The target was an HPr domain-containing protein from Bacillota, possibly represented by a single domain, and the binder was an antibody Fv. All structures and mutation effects were computed from models of the interface rather than measured experimentally.

Target sequence: MKTVQVYLNSIQKVNSFSHELEQFDNDFDLVSGRYIVDAKSVMGIFSLDLNEPTTLNIHATDSEMGPILEAIKPYIVSEDPK

Starting Fv: VH: QVQLQESGPGLVKPSETLSLTCTVSGFSVSTGLLHWVRQAPGKGLEWLGVILSDGRKIYNTPFTSRLTISVDTSKNQFSLKLSSVTAADTAVYYCARLDEIRPPHWGQGTLVTVSS VL: EIVLTQSPDFQSVTPKEKVTITCRASQSVRKSLHWYQQKPDQSPKLLIKHASTLESGIPSRFSGSGSGTDFTLTINSLEAEDAATYYCQQDSGATLTFGQGTKLEIK

Predicted structure:
């Protein structure tokens, strides 16, 4: 599992981010404070406060990680989350 | 305190438009995730659609040609219009705020009967 | 479209017994599966969210399990007030669906 920070502060970013994740069969969690939602769920994403960066948990193998990170690179705002 | 309340005519004639309003208090309709759900007598729950915080609407596929969901932020209301109704549209109609992190809130429901 | 199929459609149960209701999704909904209770002439009431998380104020005799396509709601010592119809509901993508419902009655 790898963790990155993403900033989805517009409707266009949410739509394109969700579209990019749909091409992968992996599990993705968005975390904001104590809340964890499915990053592929429209209701989940819109439940969070998107005016703040959120943590994305990526459940993938090392070989799967590169393509995923490249696809979502435009949304990443932190290079080394804990 | 969060509350949702449906209102509108209880009787609608076939082929006409069913129109309902949900009046919301305790939060702004602009936060989105506002749904319409219906239940025909003796039947299960049927999701009709949602309006999101960005104003986008997503309708359940059977209703895409007949359903309109809209928002009036000045009155803190959102509404449903279902055109060309038949007896099959007779149901209790609920408005609700449903999201993944906040507690859900449902209106009490209002029965709409489609009859000549 | 994701179809949720509940089993059984109807069950007559004895108080204090354990009750199990299943929900099967036509494709994976991951953990975005929720359980509602509805009594006659009332609005649906959320019991379990995200497959297994008990909603605040819901008695601990209710529990949920599963992920992916197969989910279970358990009532671990049925009480008379639990006579109701139970629905599973998913929102794993852009749309929302409900199962057809399971009606529980007390013997």
């Amino acid at each position: 599992m790898k963790t990155v920070q993403v900033y989805l502060n517009s409707i266009q970013k949410v739509n394109s981010f969700s579209h990019e994740l749909e091409q992968f069969d992996n599990d993705f969690d968005l975390v904001s404070g104590r809340y964890i939602v499915d990053a592929k769920s429209v209701m989940g994403i819109f439940s969070l406060d998107l005016n703040e960066p959120t943590t994305l948990n990526i459940h993938a193998t090392d070989s799967e990680m590169g393509p995923i990170l490249e696809a979502i690179k435009p949304y990443i705002v932190s290079e080394d989350p804990k | 305190q969060v509350q949702l309340q449906e209102s509108g005519p209880g009787l609608v004639k076939p082929s006409e438009t069913l129109s309902l309003t949900c009046t919301v208090s305790g939060f702004s309709v602009s936060t989105g995730l506002l749904h319409w759900v219906r239940q025909a007598p003796g039947k299960g729950l049927e999701w009709l659609g949602v309006i999101l915080s960005d104003g986008r609407k997503i309708y359940n596929t059977p209703f895409t040609s007949r359903l309109t969901i809209s928002v009036d932020t000045s009155k803190n209301q959102f509404s449903l219009k279902l055109s060309s109704v038949t007896a099959a549209d007779t149901a209790v109609y609920y408005c609700a705020r449903l999201d993944e992190i906040r507690p859900p809130h449902w209106g009490q429901g209002t029965l709409v009967t489609v009859s000549s | 479209e994701i179809v949720l199929t509940q089993s059984p459609d109807f069950q007559s149960v004895t108080p204090k017994e354990k009750v199990t209701i299943t929900c099967r999704a036509s494709q994976s909904v991951r953990k975005s599966l929720h359980w509602y209770q509805q009594k006659p002439d009332q609005s649906p009431k959320l019991l379990i969210k995200h497959a297994s998380t008990l909603e605040s104020g819901i008695p601990s005799r209710f529990s949920g399990s599963g992920s992916g396509t197969d989910f279970t709601l358990t009532i671990n010592s049925l009480e008379a007030e639990d006579a109701a119809t139970y629905y599973c509901q998913q929102d794993s993508g852009a749309t929302l669906t409900f199962g057809q419902g399971t009606k529980l009655e007390i013997k």

The site on the target combined a largely hydrophobic helical surface (Ile11, Asn15, Val42, Met43, Gly44, Phe46 and Ser47) with strand residues, including Asp27, Tyr35, Val37 and Asp38, and the loop residues Lys40, Ser41 and Leu48. In the starting model, the heavy-chain loops covered much of the helical surface, while the light-chain loops met the stretch from Asp38 to Met43. Residues were numbered sequentially along each chain. Each step was built on and compared with the current lead, the best design up to that point.

In the first step, predicted binding stayed about level with heavy-chain Ser53→Val. This CDR-H2 position only grazed target Phe46 as either serine or valine, so the added hydrophobic surface found little use. Heavy-chain His35 and Asp54 lost their packing against target Met43 and Phe46, respectively, and heavy-chain Arg56 lost its hydrogen bond to target Asn15. The starting design remained the current lead.

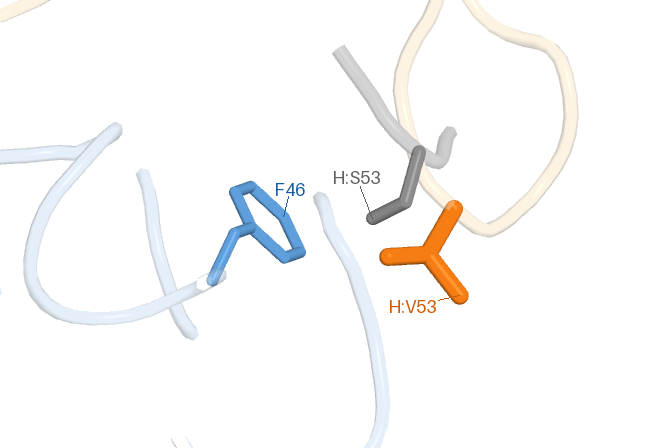
Heavy-chain Ser53→Val beside target Phe46, with the old side chain in gray, the new one in orange and the target in blue. These views use one predicted model apiece and draw its polar contacts as dashes; the text goes by what most predictions agree on, which may be fewer bonds.

The sequence containing light-chain Arg30→Thr was predicted to bind the target far more loosely. In CDR-L1, the arginine had formed a salt bridge with target Asp38 and lain against both Asp38 and Lys40, despite the lysine's like charge. The variant could not be placed reliably on the target and was discarded. A short, neutral threonine probably could not replace the reach and charge of arginine.

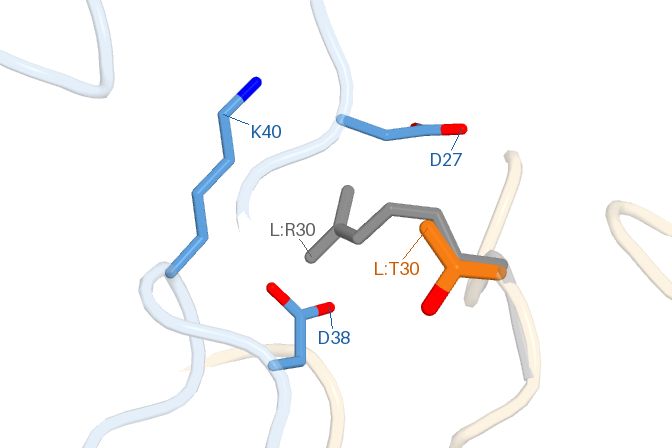
Light-chain Arg30→Thr, overlaid on the earlier design's pose, with target Asp27, Asp38 and Lys40.

When light-chain Ala94→Tyr was introduced, the computed verdict for binding was essentially no change. The CDR-L3 alanine had made only marginal contact with target Val42 and Met43, whereas tyrosine packed against Val42. The position appeared to have room for a ring without benefiting from it, and alanine was retained.

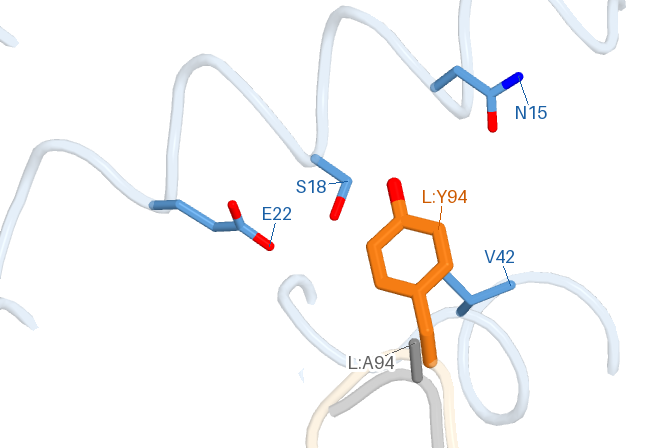
Light-chain Ala94→Tyr with target Asn15, Ser18, Glu22 and Val42.

Predicted affinity for light-chain Ser32→Asn showed an improvement over the current lead. The CDR-L1 serine had scarcely reached target Asp38, but asparagine hydrogen-bonded to it and packed against it. Light-chain Ala94 also settled against target Val42. The slightly longer side chain plausibly brought an amide donor within range of the carboxylate while adding little bulk. This mutation was carried forward.

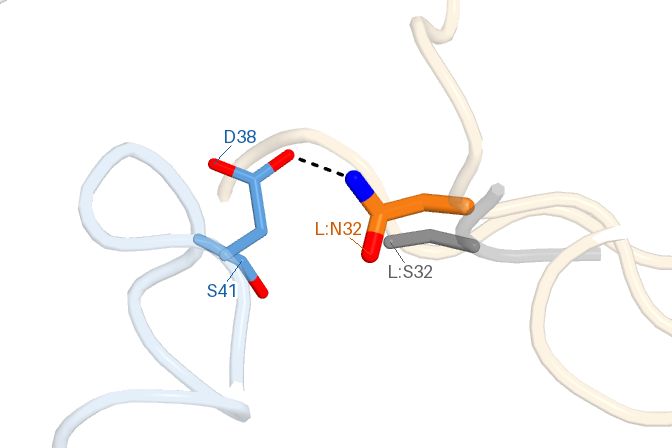
Light-chain Ser32→Asn with target Asp38 and Ser41.

Modelled binding dropped sharply with heavy-chain Ile101→Gln. The CDR-H3 isoleucine had rested against target Tyr35, Ser47 and Leu48, and the variant yielded no dependable binding geometry. A flexible polar amide was presumably a poor substitute for a branched hydrocarbon beside the target's aromatic ring and leucine. The mutation was not kept.

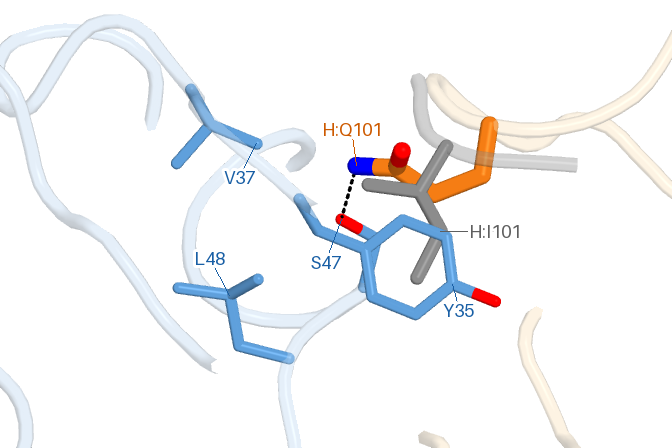
Heavy-chain Ile101→Gln with target Tyr35, Val37, Ser47 and Leu48.

The sequence containing heavy-chain Arg56→Glu + light-chain Thr95→Ile was predicted to bind about as tightly as the current lead. In CDR-H2, the arginine's hydrogen bond to target Asn15 gave way to glutamate packing against target Ile11, while light-chain position 95 made no consistent contact in either form. Light-chain Arg30 gained a hydrogen bond to the backbone of target Lys40, but heavy-chain His35, heavy-chain Asp54 and light-chain Asn32 lost packing against target Met43, Ile11 and Asp38, respectively. These changes may have offset one another, and neither mutation was adopted.

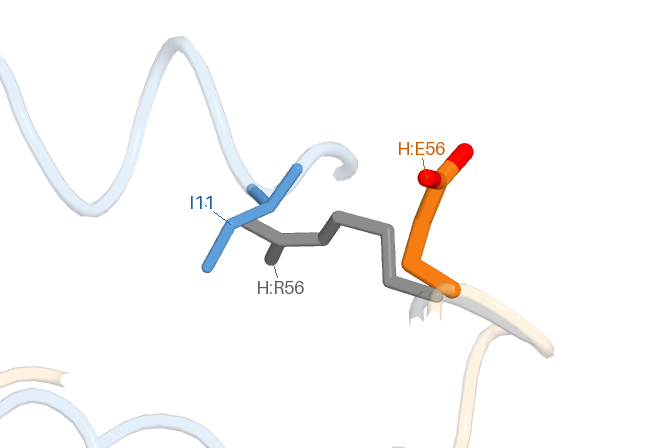
Heavy-chain Arg56→Glu beside target Ile11, with the earlier binder overlaid on the new pose.

With heavy-chain Ile101→Ser, the predicted verdict was severe impairment. No trustworthy pose emerged to show what became of the contacts with target Tyr35, Ser47 and Leu48. A small polar residue had now fared as poorly as a longer one, suggesting that this patch depended on the nonpolar surface and shape of isoleucine, which stayed in place.

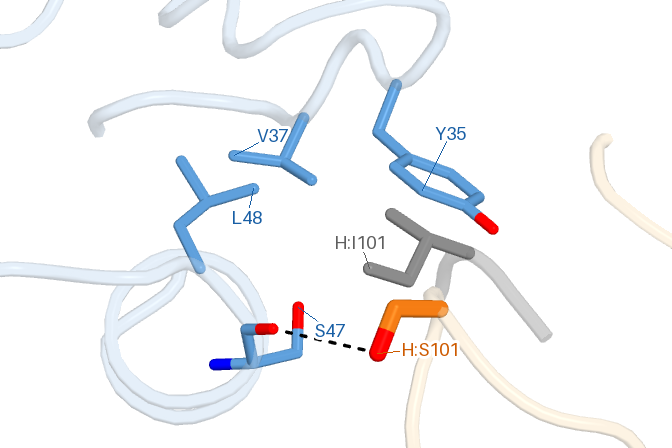
Heavy-chain Ile101→Ser with target Tyr35, Val37, Ser47 and Leu48.

Computed affinity for heavy-chain Leu33→Gln showed a large decline from the current lead. The CDR-H1 leucine had packed against target Phe46 and Ser47, whereas the glutamine variant could not be positioned with confidence. Because the two side chains are similar in size, added polarity beside the phenyl ring was a likely cause. Leucine was retained.

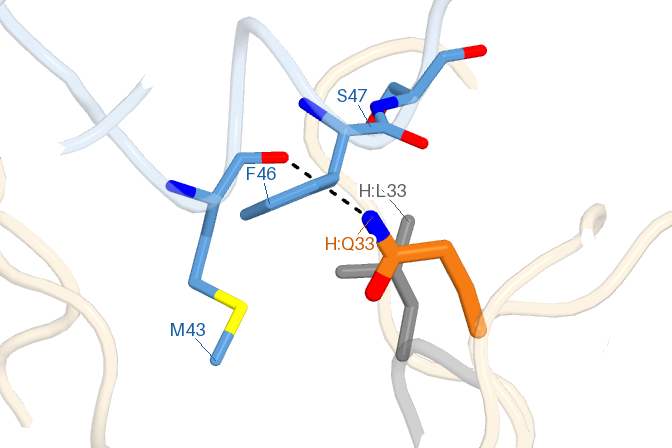
Heavy-chain Leu33→Gln with target Met43, Phe46 and Ser47.

Given light-chain Arg30→Leu, predicted binding fell steeply. The arginine had paired with target Asp38 and lain along target Lys40, and the variant gave no reliable complex. Leucine could mimic part of the arginine's aliphatic stem but not its guanidinium group, so this result, like that for threonine, pointed to the charged tip as important. The current lead was unchanged.

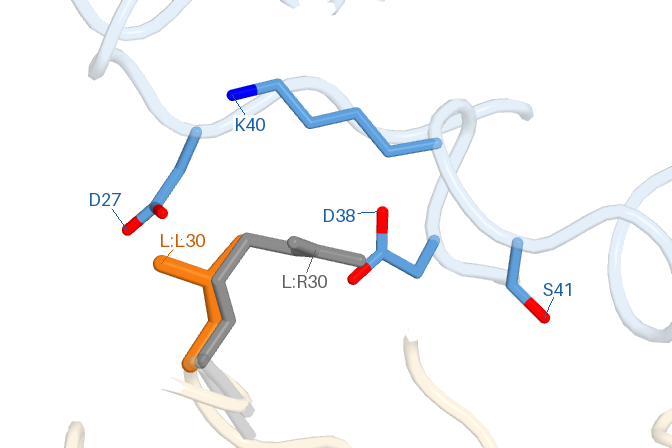
Light-chain Arg30→Leu, overlaid on the earlier design's pose, with target Asp27, Asp38, Lys40 and Ser41.

The sequence containing heavy-chain Ile101→His + light-chain Leu96→Val bound more loosely in the prediction. Histidine kept the contacts with target Tyr35, Ser47 and Leu48, reached Val37 and hydrogen-bonded to Ser47, while the CDR-L3 valine packed against target Met43 as leucine had. However, the backbone hydrogen bond between heavy-chain Glu100 and target Ser47 disappeared, as did the packing of light-chain Asn32 against target Asp38. Light-chain Arg30 no longer sat close to the like charge of target Lys40. The losses may have outweighed the gains, but neither mutation could be blamed individually, and both were dropped.

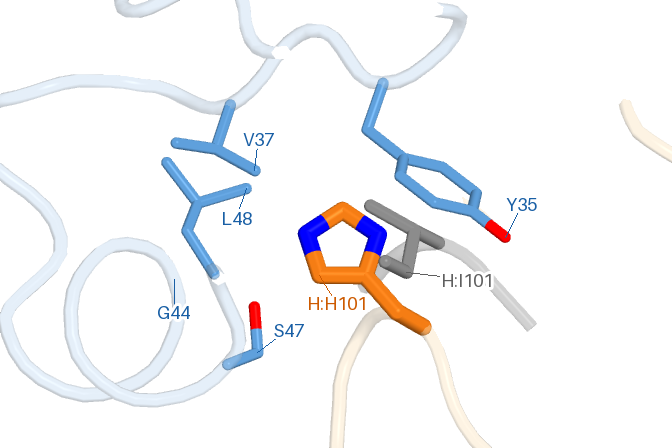
Heavy-chain Ile101→His with target Tyr35, Val37, Gly44, Ser47 and Leu48.

When heavy-chain Leu33→Tyr + light-chain Arg30→Lys was introduced, modelled binding was greatly impaired. The pair altered both the leucine beside target Phe46 and Ser47 and the arginine bridging to target Asp38, and no credible pose resulted. Tyrosine may have been too bulky, or lysine may have lacked the reach and hydrogen-bonding geometry of arginine despite its charge. The step did not separate these possibilities, and the pair was rejected.

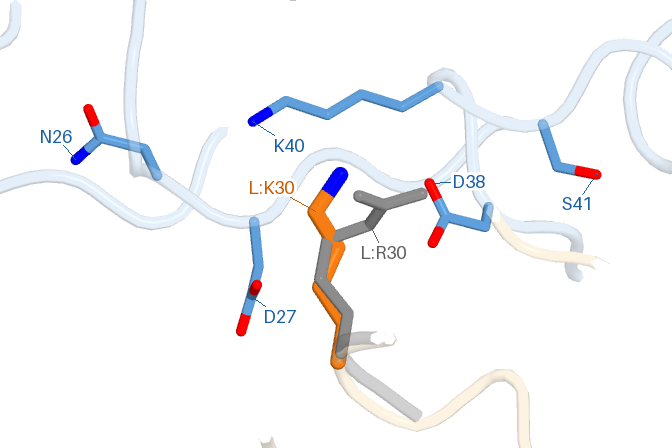
Light-chain Arg30→Lys, overlaid on the earlier design's pose, with target Asp27, Asp38, Lys40 and their neighbours.

Predicted affinity for heavy-chain Glu100→Gln improved on that of the current lead. In CDR-H3, glutamine preserved the packing against target Gly44 and the backbone hydrogen bond to Ser47, and added a hydrogen bond to target Ser41. The amide offered a donor that the carboxylate lacked, with almost the same shape. Removing a negative charge near target Asp38 may also have helped. This mutation joined light-chain Asn32 in the current lead.

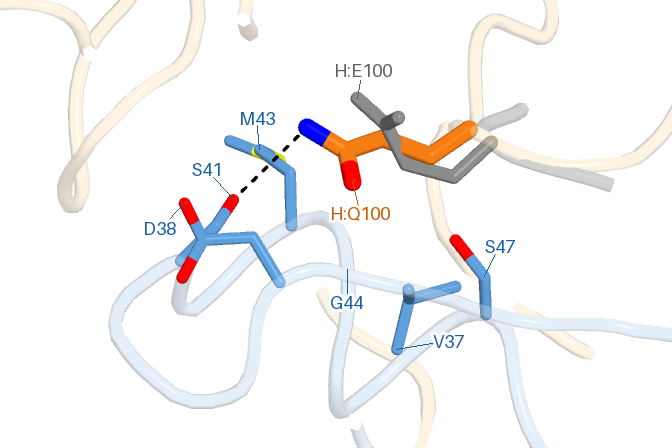
Heavy-chain Glu100→Gln with target Val37, Asp38, Ser41, Met43, Gly44 and Ser47.

Computed binding rose with light-chain Ser92→Leu + Gly93→Thr. In CDR-L3, Ser92 had only brushed target Lys40 and Ser41, whereas Leu92 packed against Ser41 and formed a backbone hydrogen bond to it. The main-chain hydrogen bond with target Val42 passed from light-chain position 93 to 92, leaving Thr93 in faint contact with target Met43. Light-chain Arg30 gained a salt bridge with target Asp27, and heavy-chain Ile101 regained packing against target Leu48. Meanwhile, heavy-chain His35 and light-chain Leu96 lost packing against target Met43, as did light-chain Ala94 against target Val42. The loop appeared to have reseated more favorably, although neither mutation was tested alone. Both were carried forward.

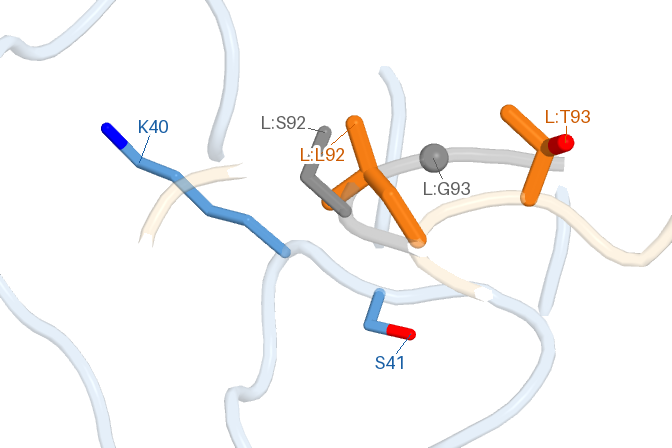
Light-chain Ser92→Leu + Gly93→Thr with target Lys40 and Ser41.

The sequence containing light-chain Ala94→Leu was expected to bind with roughly unchanged tightness. Where alanine had skimmed target Val42 and Met43, leucine packed against both and against Phe46. Heavy-chain Arg56 gained a hydrogen bond to target Gln12, and light-chain Leu92 a main-chain bond with target Met43, while heavy-chain Asp54 lost its packing against target Ile11. As with tyrosine at this position, extra contact brought no clear benefit, and the mutation was left out.

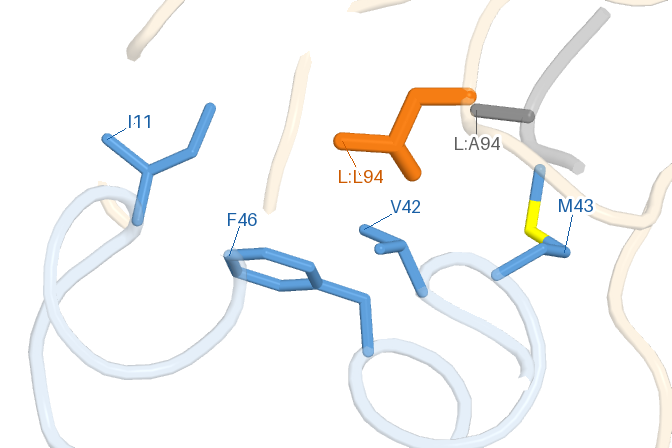
Light-chain Ala94→Leu with target Ile11, Val42, Met43 and Phe46.

For light-chain Asn32→Tyr + Leu96→Val, the computed verdict for binding was impairment. Tyrosine kept the hydrogen bond to target Asp38 and packed against Asp38 and Ser41, while light-chain position 96 stayed at the fringe of target Met43. Heavy-chain Leu52 gained contact with target Ile11, and light-chain Leu92 a main-chain bond with target Met43. However, heavy-chain Asp54 lost packing against target Ile11 and Phe46, and heavy-chain Gln100 against target Met43. The ring may have shifted the Fv, but the valine had appeared in another unfavorable pair and could also have been responsible. Neither mutation was kept.

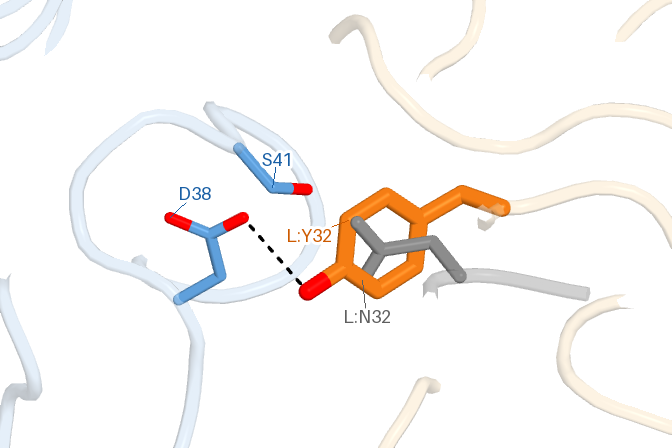
Light-chain Asn32→Tyr with target Asp38 and Ser41.

Predicted affinity for heavy-chain Ile101→Met declined far below that of the current lead. Methionine contacted target Tyr35, Ser47 and Leu48 just as isoleucine had, so the contacts did not explain the loss. Together with the other substitutions here, the result suggested that hydrophobicity alone was insufficient and that the compact, β-branched shape mattered. Isoleucine was retained.

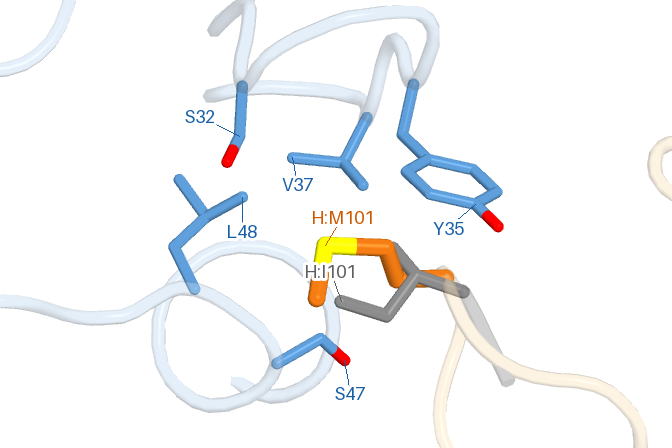
Heavy-chain Ile101→Met with target Ser32, Tyr35, Val37, Ser47 and Leu48.

The best design overall combined heavy-chain Glu100→Gln with light-chain Ser32→Asn + Ser92→Leu + Gly93→Thr. It was predicted to bind far better than the starting Fv, and its interface was modelled with moderate confidence.

Final Fv: VH: QVQLQESGPGLVKPSETLSLTCTVSGFSVSTGLLHWVRQAPGKGLEWLGVILSDGRKIYNTPFTSRLTISVDTSKNQFSLKLSSVTAADTAVYYCARLDQIRPPHWGQGTLVTVSS VL: EIVLTQSPDFQSVTPKEKVTITCRASQSVRKNLHWYQQKPDQSPKLLIKHASTLESGIPSRFSGSGSGTDFTLTINSLEAEDAATYYCQQDLTATLTFGQGTKLEIK

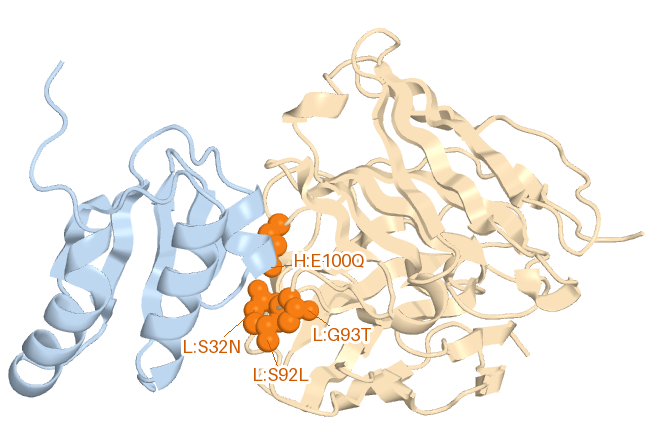
The final complex, with the target in pale blue, the binder in pale orange and the side chains that differ from the start as orange spheres.

Overall, the predictions favored closely fitted aliphatic residues on the target's hydrophobic patches: heavy-chain Leu33 against target Phe46, and heavy-chain Ile101 against target Tyr35, Ser47 and Leu48. On the polar side, they favored light-chain Arg30 bridging target Asp27 and Asp38, with neutral amides at light-chain position 32 and heavy-chain position 100 hydrogen-bonding to target Asp38 and Ser41, respectively. Light-chain Leu92 and Thr93 were favored as a pair, with CDR-L3 making backbone hydrogen bonds to target Ser41 and Val42. The predictions argued against replacing heavy-chain Ile101, even with methionine, making heavy-chain position 33 polar, or putting a neutral residue in place of light-chain Arg30. Enlarging light-chain position 94 was tolerated but offered no predicted gain, so additional contacts alone were a poor guide to a better design.